# Editing a minibinder against YdaF

The target is YdaF, a putative ribosomal N-acetyltransferase from bacteria.

Target sequence: MGGDEIILETERLIFRQTTIEDLDAYCDMEADPDVRRFVGGKPRSREEAEKRFLPSLQPATNGLHMWAAVLKRGNKYVGRCGIYPHFDGNGEPIPGEASFGVYLAKAWWGMGLATEAGRAFLKYGFEQLNLDRIVTMIQVGNDASVRVVEKIGFELMMIEKGEWRDFYHFAINRHRFDNFTNIVKSL

Starting design, a 69-residue minibinder: MDFKEFLKVIKEKDKDLYEYLKKELKKNGGNLSFLQLLDLVIKFSKESGSSSEKADEDIDLVYDFYPIF

Computed backbone of the complex, before any changes:
């Protein structure tokens, strides 16, 4: 399985292993303060972004990975998305459970791409990876991400209050995914 | 990366933070949530007088360990 293999395809997007040709677009995205606002809070210099890009060139294992998101029209790298490992406080994987995230360059926000990607990856996680539950954390204030996860069937489980930042904990299980998908199709 | 690997990275980059986190981990029975970890790292950076660059790097390592949406 090479780095160019397409793992998923949607109406407008393909998802594949990251390649070195994605570096410039990745670095531009990581330098954008709006992109970084709720996932660390600080834009990254080119040098910092390059260092963090290099591990993404490693092959995916077991379908749990953050994949390059590519817009079919123009073959344009637009960000990354995936279902990735979720660990307990001892660093042990939680059986049947994984995390979801999508990170798009700002130019591609507001077009429904995150929602489109999320629907595809929930289907992949439940149907191909046979997961029981998919979770995600979203910093309070990140209303766009909240709207995305609500549209694709996540439920708010709790709000965790910190000293400096608060986080929503969202989850969706297989039963809810099946029911939510049937309701959306009937509309 | 798993939590054991994360602690090794911290030990290499900021030994004082590592020792602080070890102590807090024992107090919490060996488990820390992402937010508990983030709060401890920020608190350590403020209390130790870390440079803003060192503090930002330590915080960024927490987000590298546990990517959020």
């Amino acid at each position: 399985m090479g780095g160019d293999e397409i793992i998923l395809e949607t109406e407008r997007l393909i998802f594949r292993q990251t390649t070195i040709e994605d570096l410039d677009a990745y670095c531009d995205m990581e330098a954008d303060p709006d992109v970084r606002r709720f996932v660390g809070g600080k834009p990254r210099s080119r040098e910092e972004a390059e260092k963090r890009f290099l591990p993404s060139l490693q092959p995916a294992t077991n379908g749990l990975h953050m994949w390059a998101a590519v817009l079919k029209r123009g073959n344009k790298y637009v960000g990354r998305c995936g279902i990735y490992p979720h660990f307990d406080g001892n660093g042990e994987p939680i059986p049947g459970e994984a995390s979801f995230g999508v990170y798009l360059a700002k130019a591609w926000w507001g077009m429904g791409l995150a929602t489109e990607a999320g629907r595809a990856f929930l289907k992949y996680g439940f149907e191909q990876l046979n997961l029981d539950r998919i979770v995600t954390m979203i910093q309070v204030g990140n209303d766009a991400s909240v709207r995305v996860v609500e549209k694709i069937g996540f439920e708010l489980m709790m709000i965790e209050k910190g000293e400096w930042r608060d986080f929503y904990h969202f989850a969706i299980n297989r039963h809810r995914f099946d029911n939510f998908t049937n309701i959306v199709k009937s509309l | 990366m798993d939590f054991k690997e994360f602690l090794k990275v911290i030990k290499e980059k900021d030994k004082d933070l590592y020792e602080y986190l070890k102590k807090e981990l024992k107090k919490n029975g060996g488990n820390l949530s992402f937010l508990q970890l983030l709060d401890l790292v920020i608190k350590f950076s403020k209390e130790s007088g870390s440079s803003s660059e060192k503090a930002d790097e330590d915080i960024d390592l927490v987000y590298d360990f546990y990517p959020i949406f």

Every structure and every judgment about binding here comes from computation, not measurement.

In the starting model, the binder's third helix lays Phe34, Leu35 and Leu38 against target Phe167, and Asp39, Ile42, Lys43 and Lys46 against target Trp164. On the fourth helix, Asp60 and Asp64 form salt bridges with a basic patch made of target Arg36, Arg44 and Arg52, while binder Tyr63 rests on target Val39 and Gly40. The binder's tail hydrogen-bonds to the target through its backbone and ends in Phe69, which sits in a largely hydrophobic pocket.

Each trial edits the best design so far, called the reference, and is compared with it.

1. With F3Y, F34N and D56S, the design ranks far worse. In the reference, binder Phe3 on the first helix grazes target Gly91, binder Phe34 packs against target Met137 and Phe167, and Asp56 on the binder's fourth helix meets target Lys42. The variant has no reliable pose, so its contacts are unknown. A small polar asparagine plausibly suits the hydrophobic surface less well than phenylalanine, but the edits cannot be separated. None is kept.

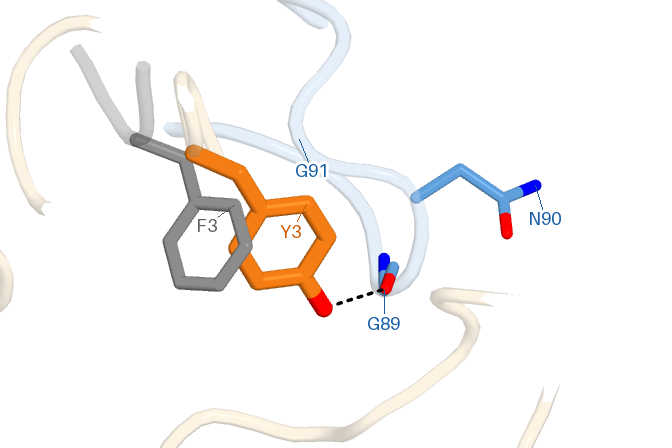
The F3Y edit near target Gly89, Asn90 and Gly91, with the old side chain in gray, the new one in orange and target residues in blue. These views use one predicted model apiece and draw its polar contacts as dashes; the text counts only contacts that most of the models share.

2. F3R is made alone, and the modelled interface improves. Where phenylalanine only brushed target Gly91, arginine lies against Asn90 and Gly91 and hydrogen-bonds to the backbone of Gly89 in the same loop. Binder Leu32 also gains a backbone-to-backbone hydrogen bond with target Gly89. Glycine-rich loops leave their backbone accessible, which probably favors a long, flexible hydrogen-bond donor. This variant becomes the reference.

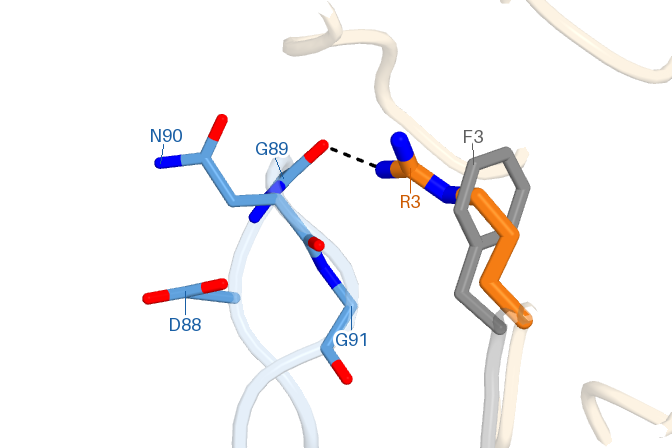
The F3R edit beside target Asp88, Gly89, Asn90 and Gly91.

3. L32M, I42Q and Y66Q go in together, and predicted affinity falls sharply. Beforehand, binder Leu32 makes its backbone bond to target Gly89, binder Ile42 leans on target Trp164, and Tyr66 in the binder's tail lies against target Met137. Both glutamines put a polar amide in place of a packing side chain, which might cost hydrophobic contact. With no trustworthy pose for the variant, however, the cause stays open. The reference stands.

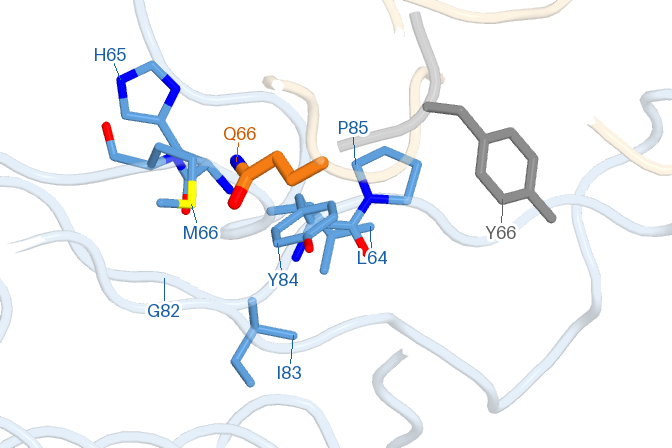
The Y66Q edit, with the variant laid onto the reference pose and target residues including Ile83, Tyr84 and Pro85 drawn.

4. K43R leaves predicted affinity about the same. In the current reference, this third-helix lysine makes only slight contact with target Trp164, whereas arginine forms a salt bridge with target Glu163. Charge pairs near a protein's surface often yield little because both partners give up contact with water, and that may apply here. The edit is not kept.

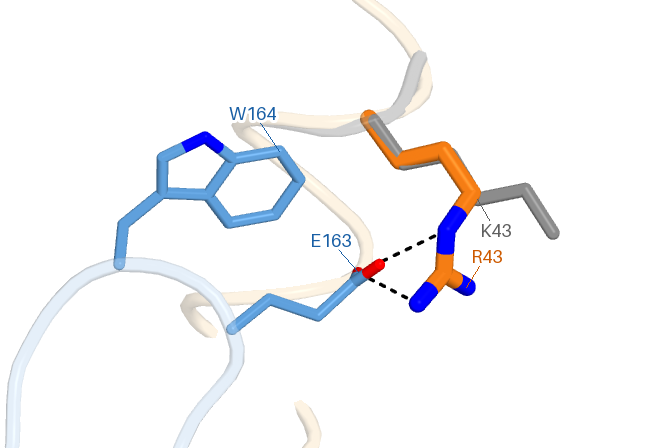
The K43R edit with target Glu163 and Trp164.

5. The combination of E19K, I68V and F69M is predicted to improve binding. Binder position 19, on the second helix, has no lasting target contact before or after. In the tail, Val68 keeps the backbone hydrogen bond to target Tyr103 and the packing against target Met137 and Phe167, and adds target Val39. Binder Met69 occupies the pocket lined by target Phe100, Val102, Ser145, Val148 and Val149, preserving the backbone bonds to target Met137 and Asn142. It lacks the phenylalanine's contacts with target Gly101 and Ile138, and binder Leu38 comes off target Phe167. Slimmer hydrophobic side chains may let the tail settle more comfortably, though no single edit can be credited. All three are carried forward.

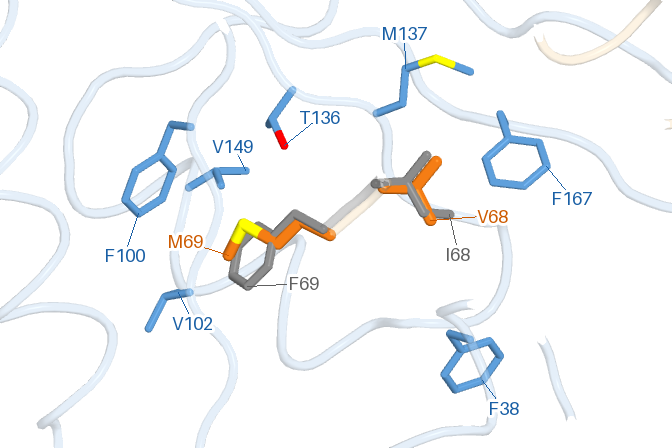
The F69M and I68V edits among target residues including Phe100, Val102, Met137, Val149 and Phe167.

6. K43R is tried on the new reference and ranks about the same. Arginine again pairs with target Glu163, and it lies more fully against target Trp164 than lysine does. Binder Asp39, however, now sits close to that same glutamate, and repulsion between the acids may offset any gain. Lysine stays.

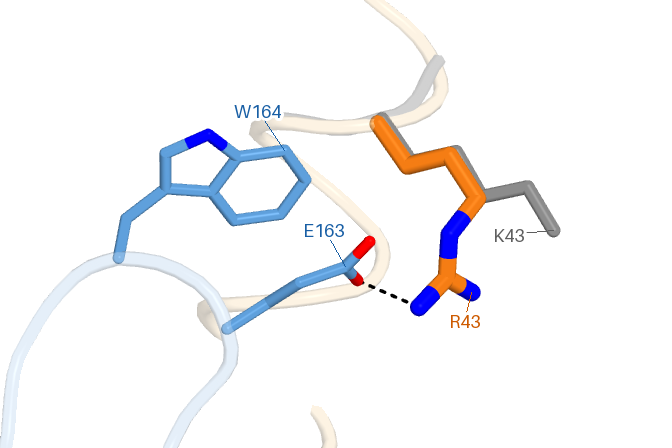
The K43R edit beside target Glu163 and Trp164.

7. With Y66Q alone, the modelled interface deteriorates severely, and the binder can no longer be placed with confidence. Binder Tyr66 only skims target Phe87 in this reference, so its contacts do not explain so large a loss. The reference is unchanged.

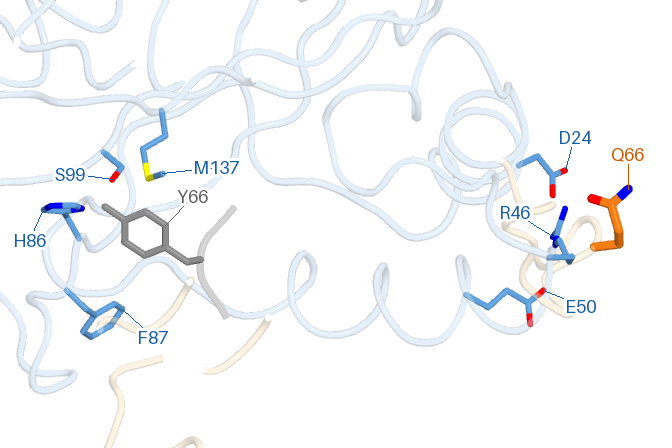
The Y66Q edit overlaid on the reference pose, with target residues including His86, Phe87, Ser99 and Met137.

8. K43M makes no appreciable difference to predicted affinity. Methionine removes the charge and turns a glancing contact with target Trp164 into packing, as suits a nonpolar chain beside an indole ring. Since lysine, arginine and methionine all rank alike, binder position 43 seems to have little influence, at least among long side chains. The edit is dropped.

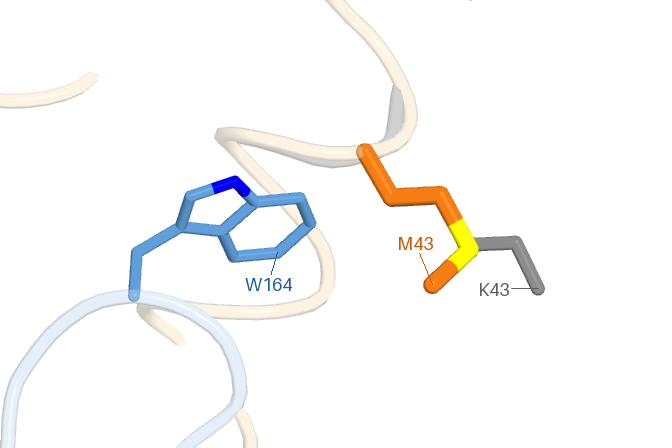
The K43M edit next to target Trp164.

9. I42Q, D56N and Y66Q are combined, and predicted affinity rises. Binder Gln42 retains isoleucine's contact with target Trp164 and adds a hydrogen bond to target Arg165. That arginine also gains packing from binder Leu38 and a salt bridge with binder Asp39, while losing its hydrogen bond to binder Tyr63. Contacts between binder Tyr63 and target Phe167, and between binder Leu35 and target Lys161, disappear too. Binder Asn56 still meets target Lys42, and binder Gln66 lightly touches target His86 and Met137.

The rearrangement around target Arg165 is a plausible source of the gain, but no variant isolates it. Y66Q ranks far worse alone, as it does with I42Q and L32M in trial 3, so its effect appears to depend on the surrounding sequence in a way the contacts do not explain. All three edits enter the reference.

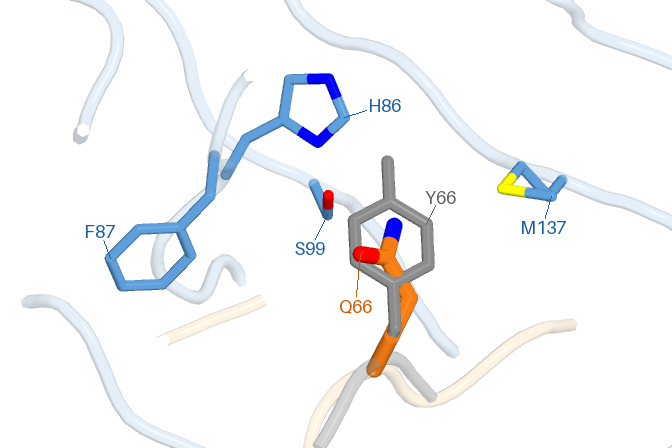
The Y66Q edit with target His86, Phe87, Ser99 and Met137.

10. F34L, L35V and Q42S are predicted to impair binding greatly. In the reference, binder Phe34 covers target Met137 and Phe167, binder Leu35 meets target Glu160, Gly162 and Phe167, and binder Gln42 engages target Trp164 and Arg165. Each replacement is smaller, so the third helix may no longer fill out this surface, although there is no dependable pose in which to check. The edits are discarded.

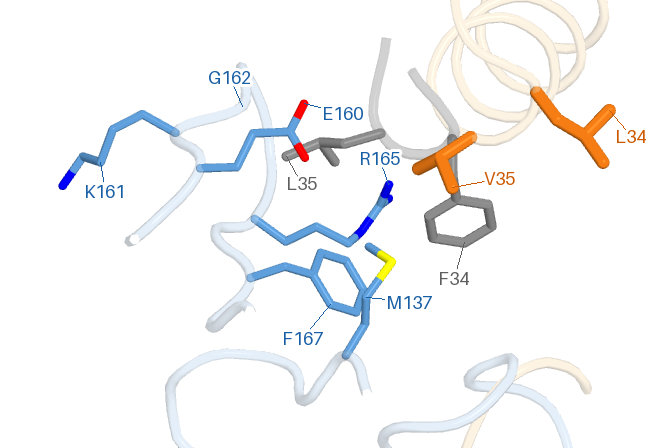
The L35V and F34L edits on the reference pose, with target residues including Met137, Glu160, Gly162 and Phe167.

11. F34D, L35V and Q42M alter the same positions, and predicted affinity is far lower, with no credible placement of the binder. Aspartate would bring a charge against the nonpolar target Met137 and Phe167, and methionine would give up glutamine's hydrogen bond to target Arg165. L35V, shared with the previous trial, could also matter, since valine is shorter than leucine and less suited to a helix. The reference holds.

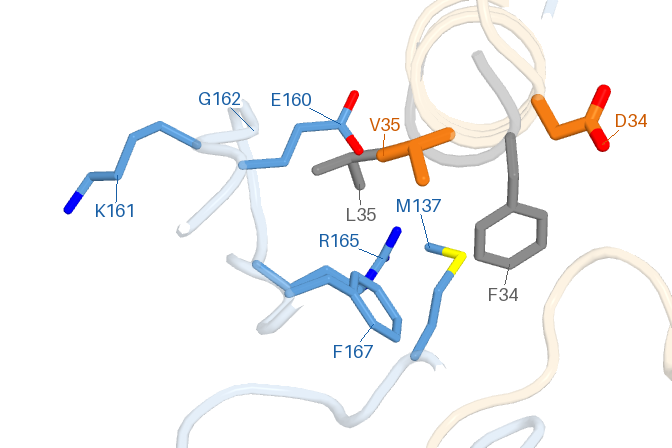
The L35V and F34D edits on the reference pose, with target residues including Met137, Glu160, Arg165 and Phe167.

12. The variant carrying D60Y, D64W and V68Y ranks far worse. Binder Asp60 had paired with target Arg36, Arg44 and Arg52, and binder Asp64 with target Arg44 and Arg52. Aromatic rings can stack on arginine but cannot form these salt bridges. Tyrosine may also crowd the place where binder Val68 meets target Val39, Met137 and Phe167. Both explanations are inferences, because the variant's pose is uncertain. Nothing is carried forward.

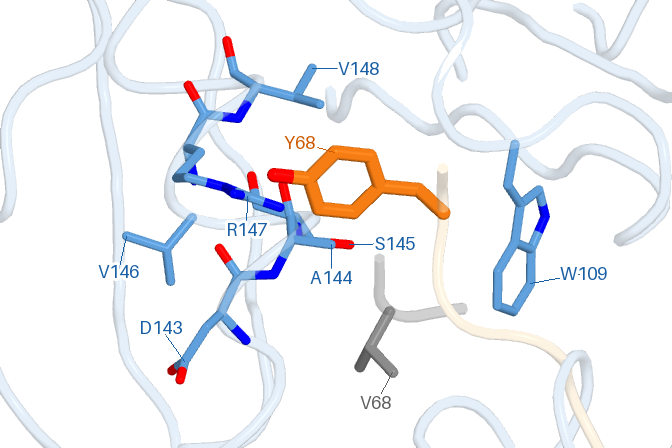
The V68Y edit, with the variant laid onto the reference pose and target residues including Trp109, Ser145 and Val148 drawn.

13. After L38W, D39I and D60Y, predicted affinity falls steeply and no reliable pose emerges. In the reference, binder Leu38 rests on target Arg165, while binder Asp39 forms a salt bridge with that arginine and hydrogen-bonds to the backbone of target Glu163. An isoleucine side chain can make neither polar interaction, and tryptophan adds considerable bulk next door. D60Y again removes an acid from the arginine patch. Lost charge pairing is a likely factor, though each edit's share is unknown. The reference is retained.

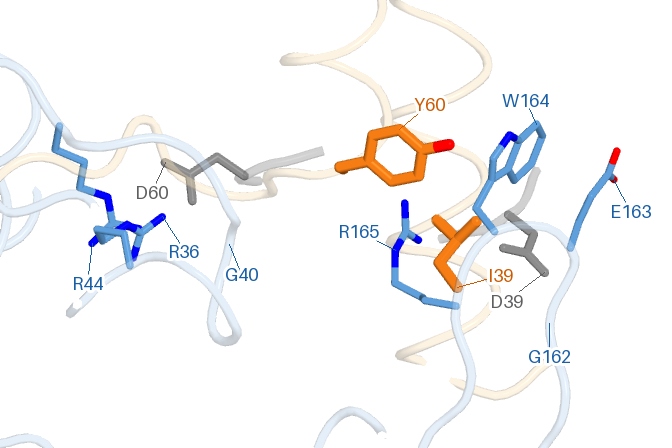
The D60Y and D39I edits on the reference pose, with target residues including Arg36, Arg44, Glu163 and Arg165.

14. I59V shortens a fourth-helix side chain by one carbon, and the modelled interface deteriorates drastically. Binder Ile59 hardly reaches target Gly40, and the variant cannot be positioned reliably, so contacts offer no explanation. The isoleucine might instead support the binder's own fold. It stays in place.

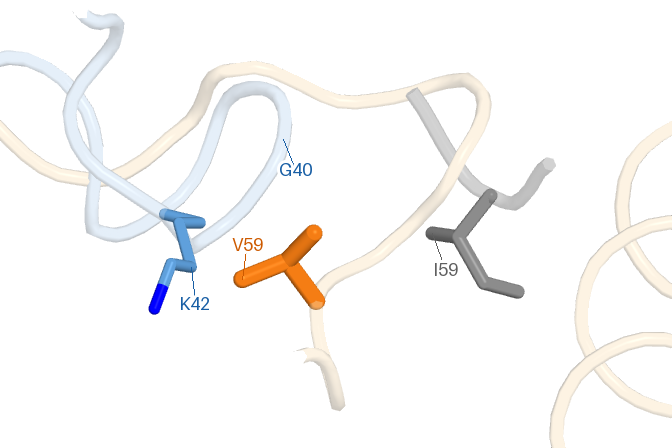
The I59V edit on the reference pose, with target Gly40 and Lys42.

15. Y63H gives a much lower predicted affinity. Tyr63, on the binder's fourth helix, lies over target Val39 and Gly40. Its hydrogen bond to target Arg165 is already absent from the reference, which suggests that the ring's packing is what matters. Histidine is smaller and more polar and may cover this loop poorly, though the variant's pose is too uncertain to show it. The edit is not adopted.

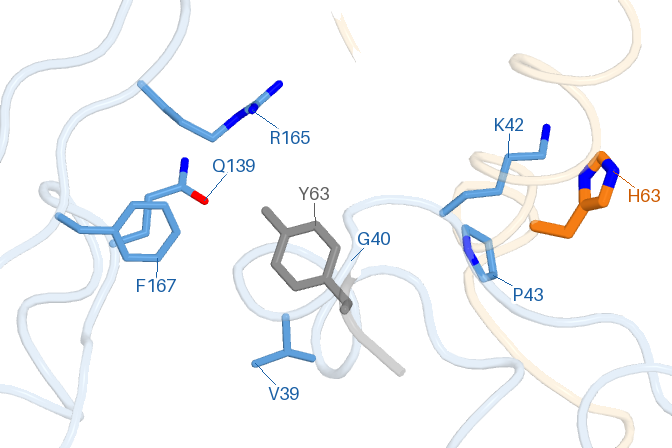
The Y63H edit on the reference pose, with target residues including Val39, Gly40, Arg165 and Phe167.

The best design overall is the one from trial 9. It carries F3R, E19K, I42Q, D56N, Y66Q, I68V and F69M, ranks far better than the start, and has a confidently predicted interface.

Final sequence: MDRKEFLKVIKEKDKDLYKYLKKELKKNGGNLSFLQLLDLVQKFSKESGSSSEKANEDIDLVYDFQPVM

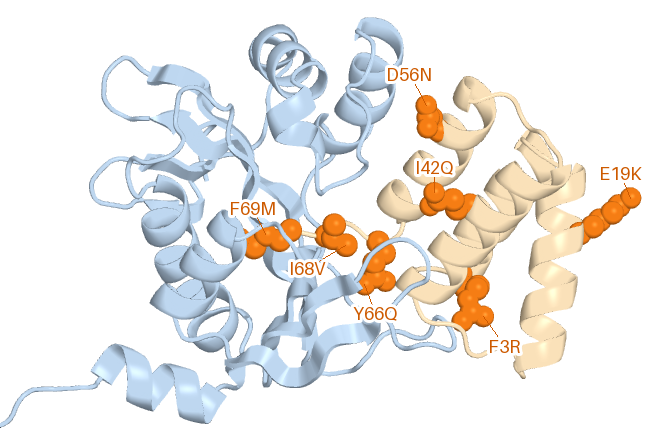
The whole final complex, with the target in pale blue, the binder in pale orange and side chains that differ from the start as orange spheres.

Against YdaF, the predictions favor a hydrophobic tail held by backbone hydrogen bonds, with binder Val68 against target Val39, Met137 and Phe167, and binder Met69 in the pocket around target Phe100 and Val149. They favor sizeable nonpolar side chains at binder positions 34 and 35 over target Phe167, and acids at binder positions 60 and 64 facing the arginine patch. Binder Asp39 and Gln42 supply both packing and polar partners for the target loop bearing Trp164 and Arg165. These preferences rest on modelled contacts and combined edits.

Single edits give more direct support for arginine at binder position 3, reaching the backbone of target Gly89, and for keeping binder Ile59 and Tyr63. Added contacts at binder position 43 bring no predicted gain, and glutamine at 66 is favored only alongside I42Q and D56N. The predictions argue against shrinking the third helix's hydrophobic face, trading the salt-bridging acids for bulky uncharged residues, or assuming that a residue with little target contact is free to change.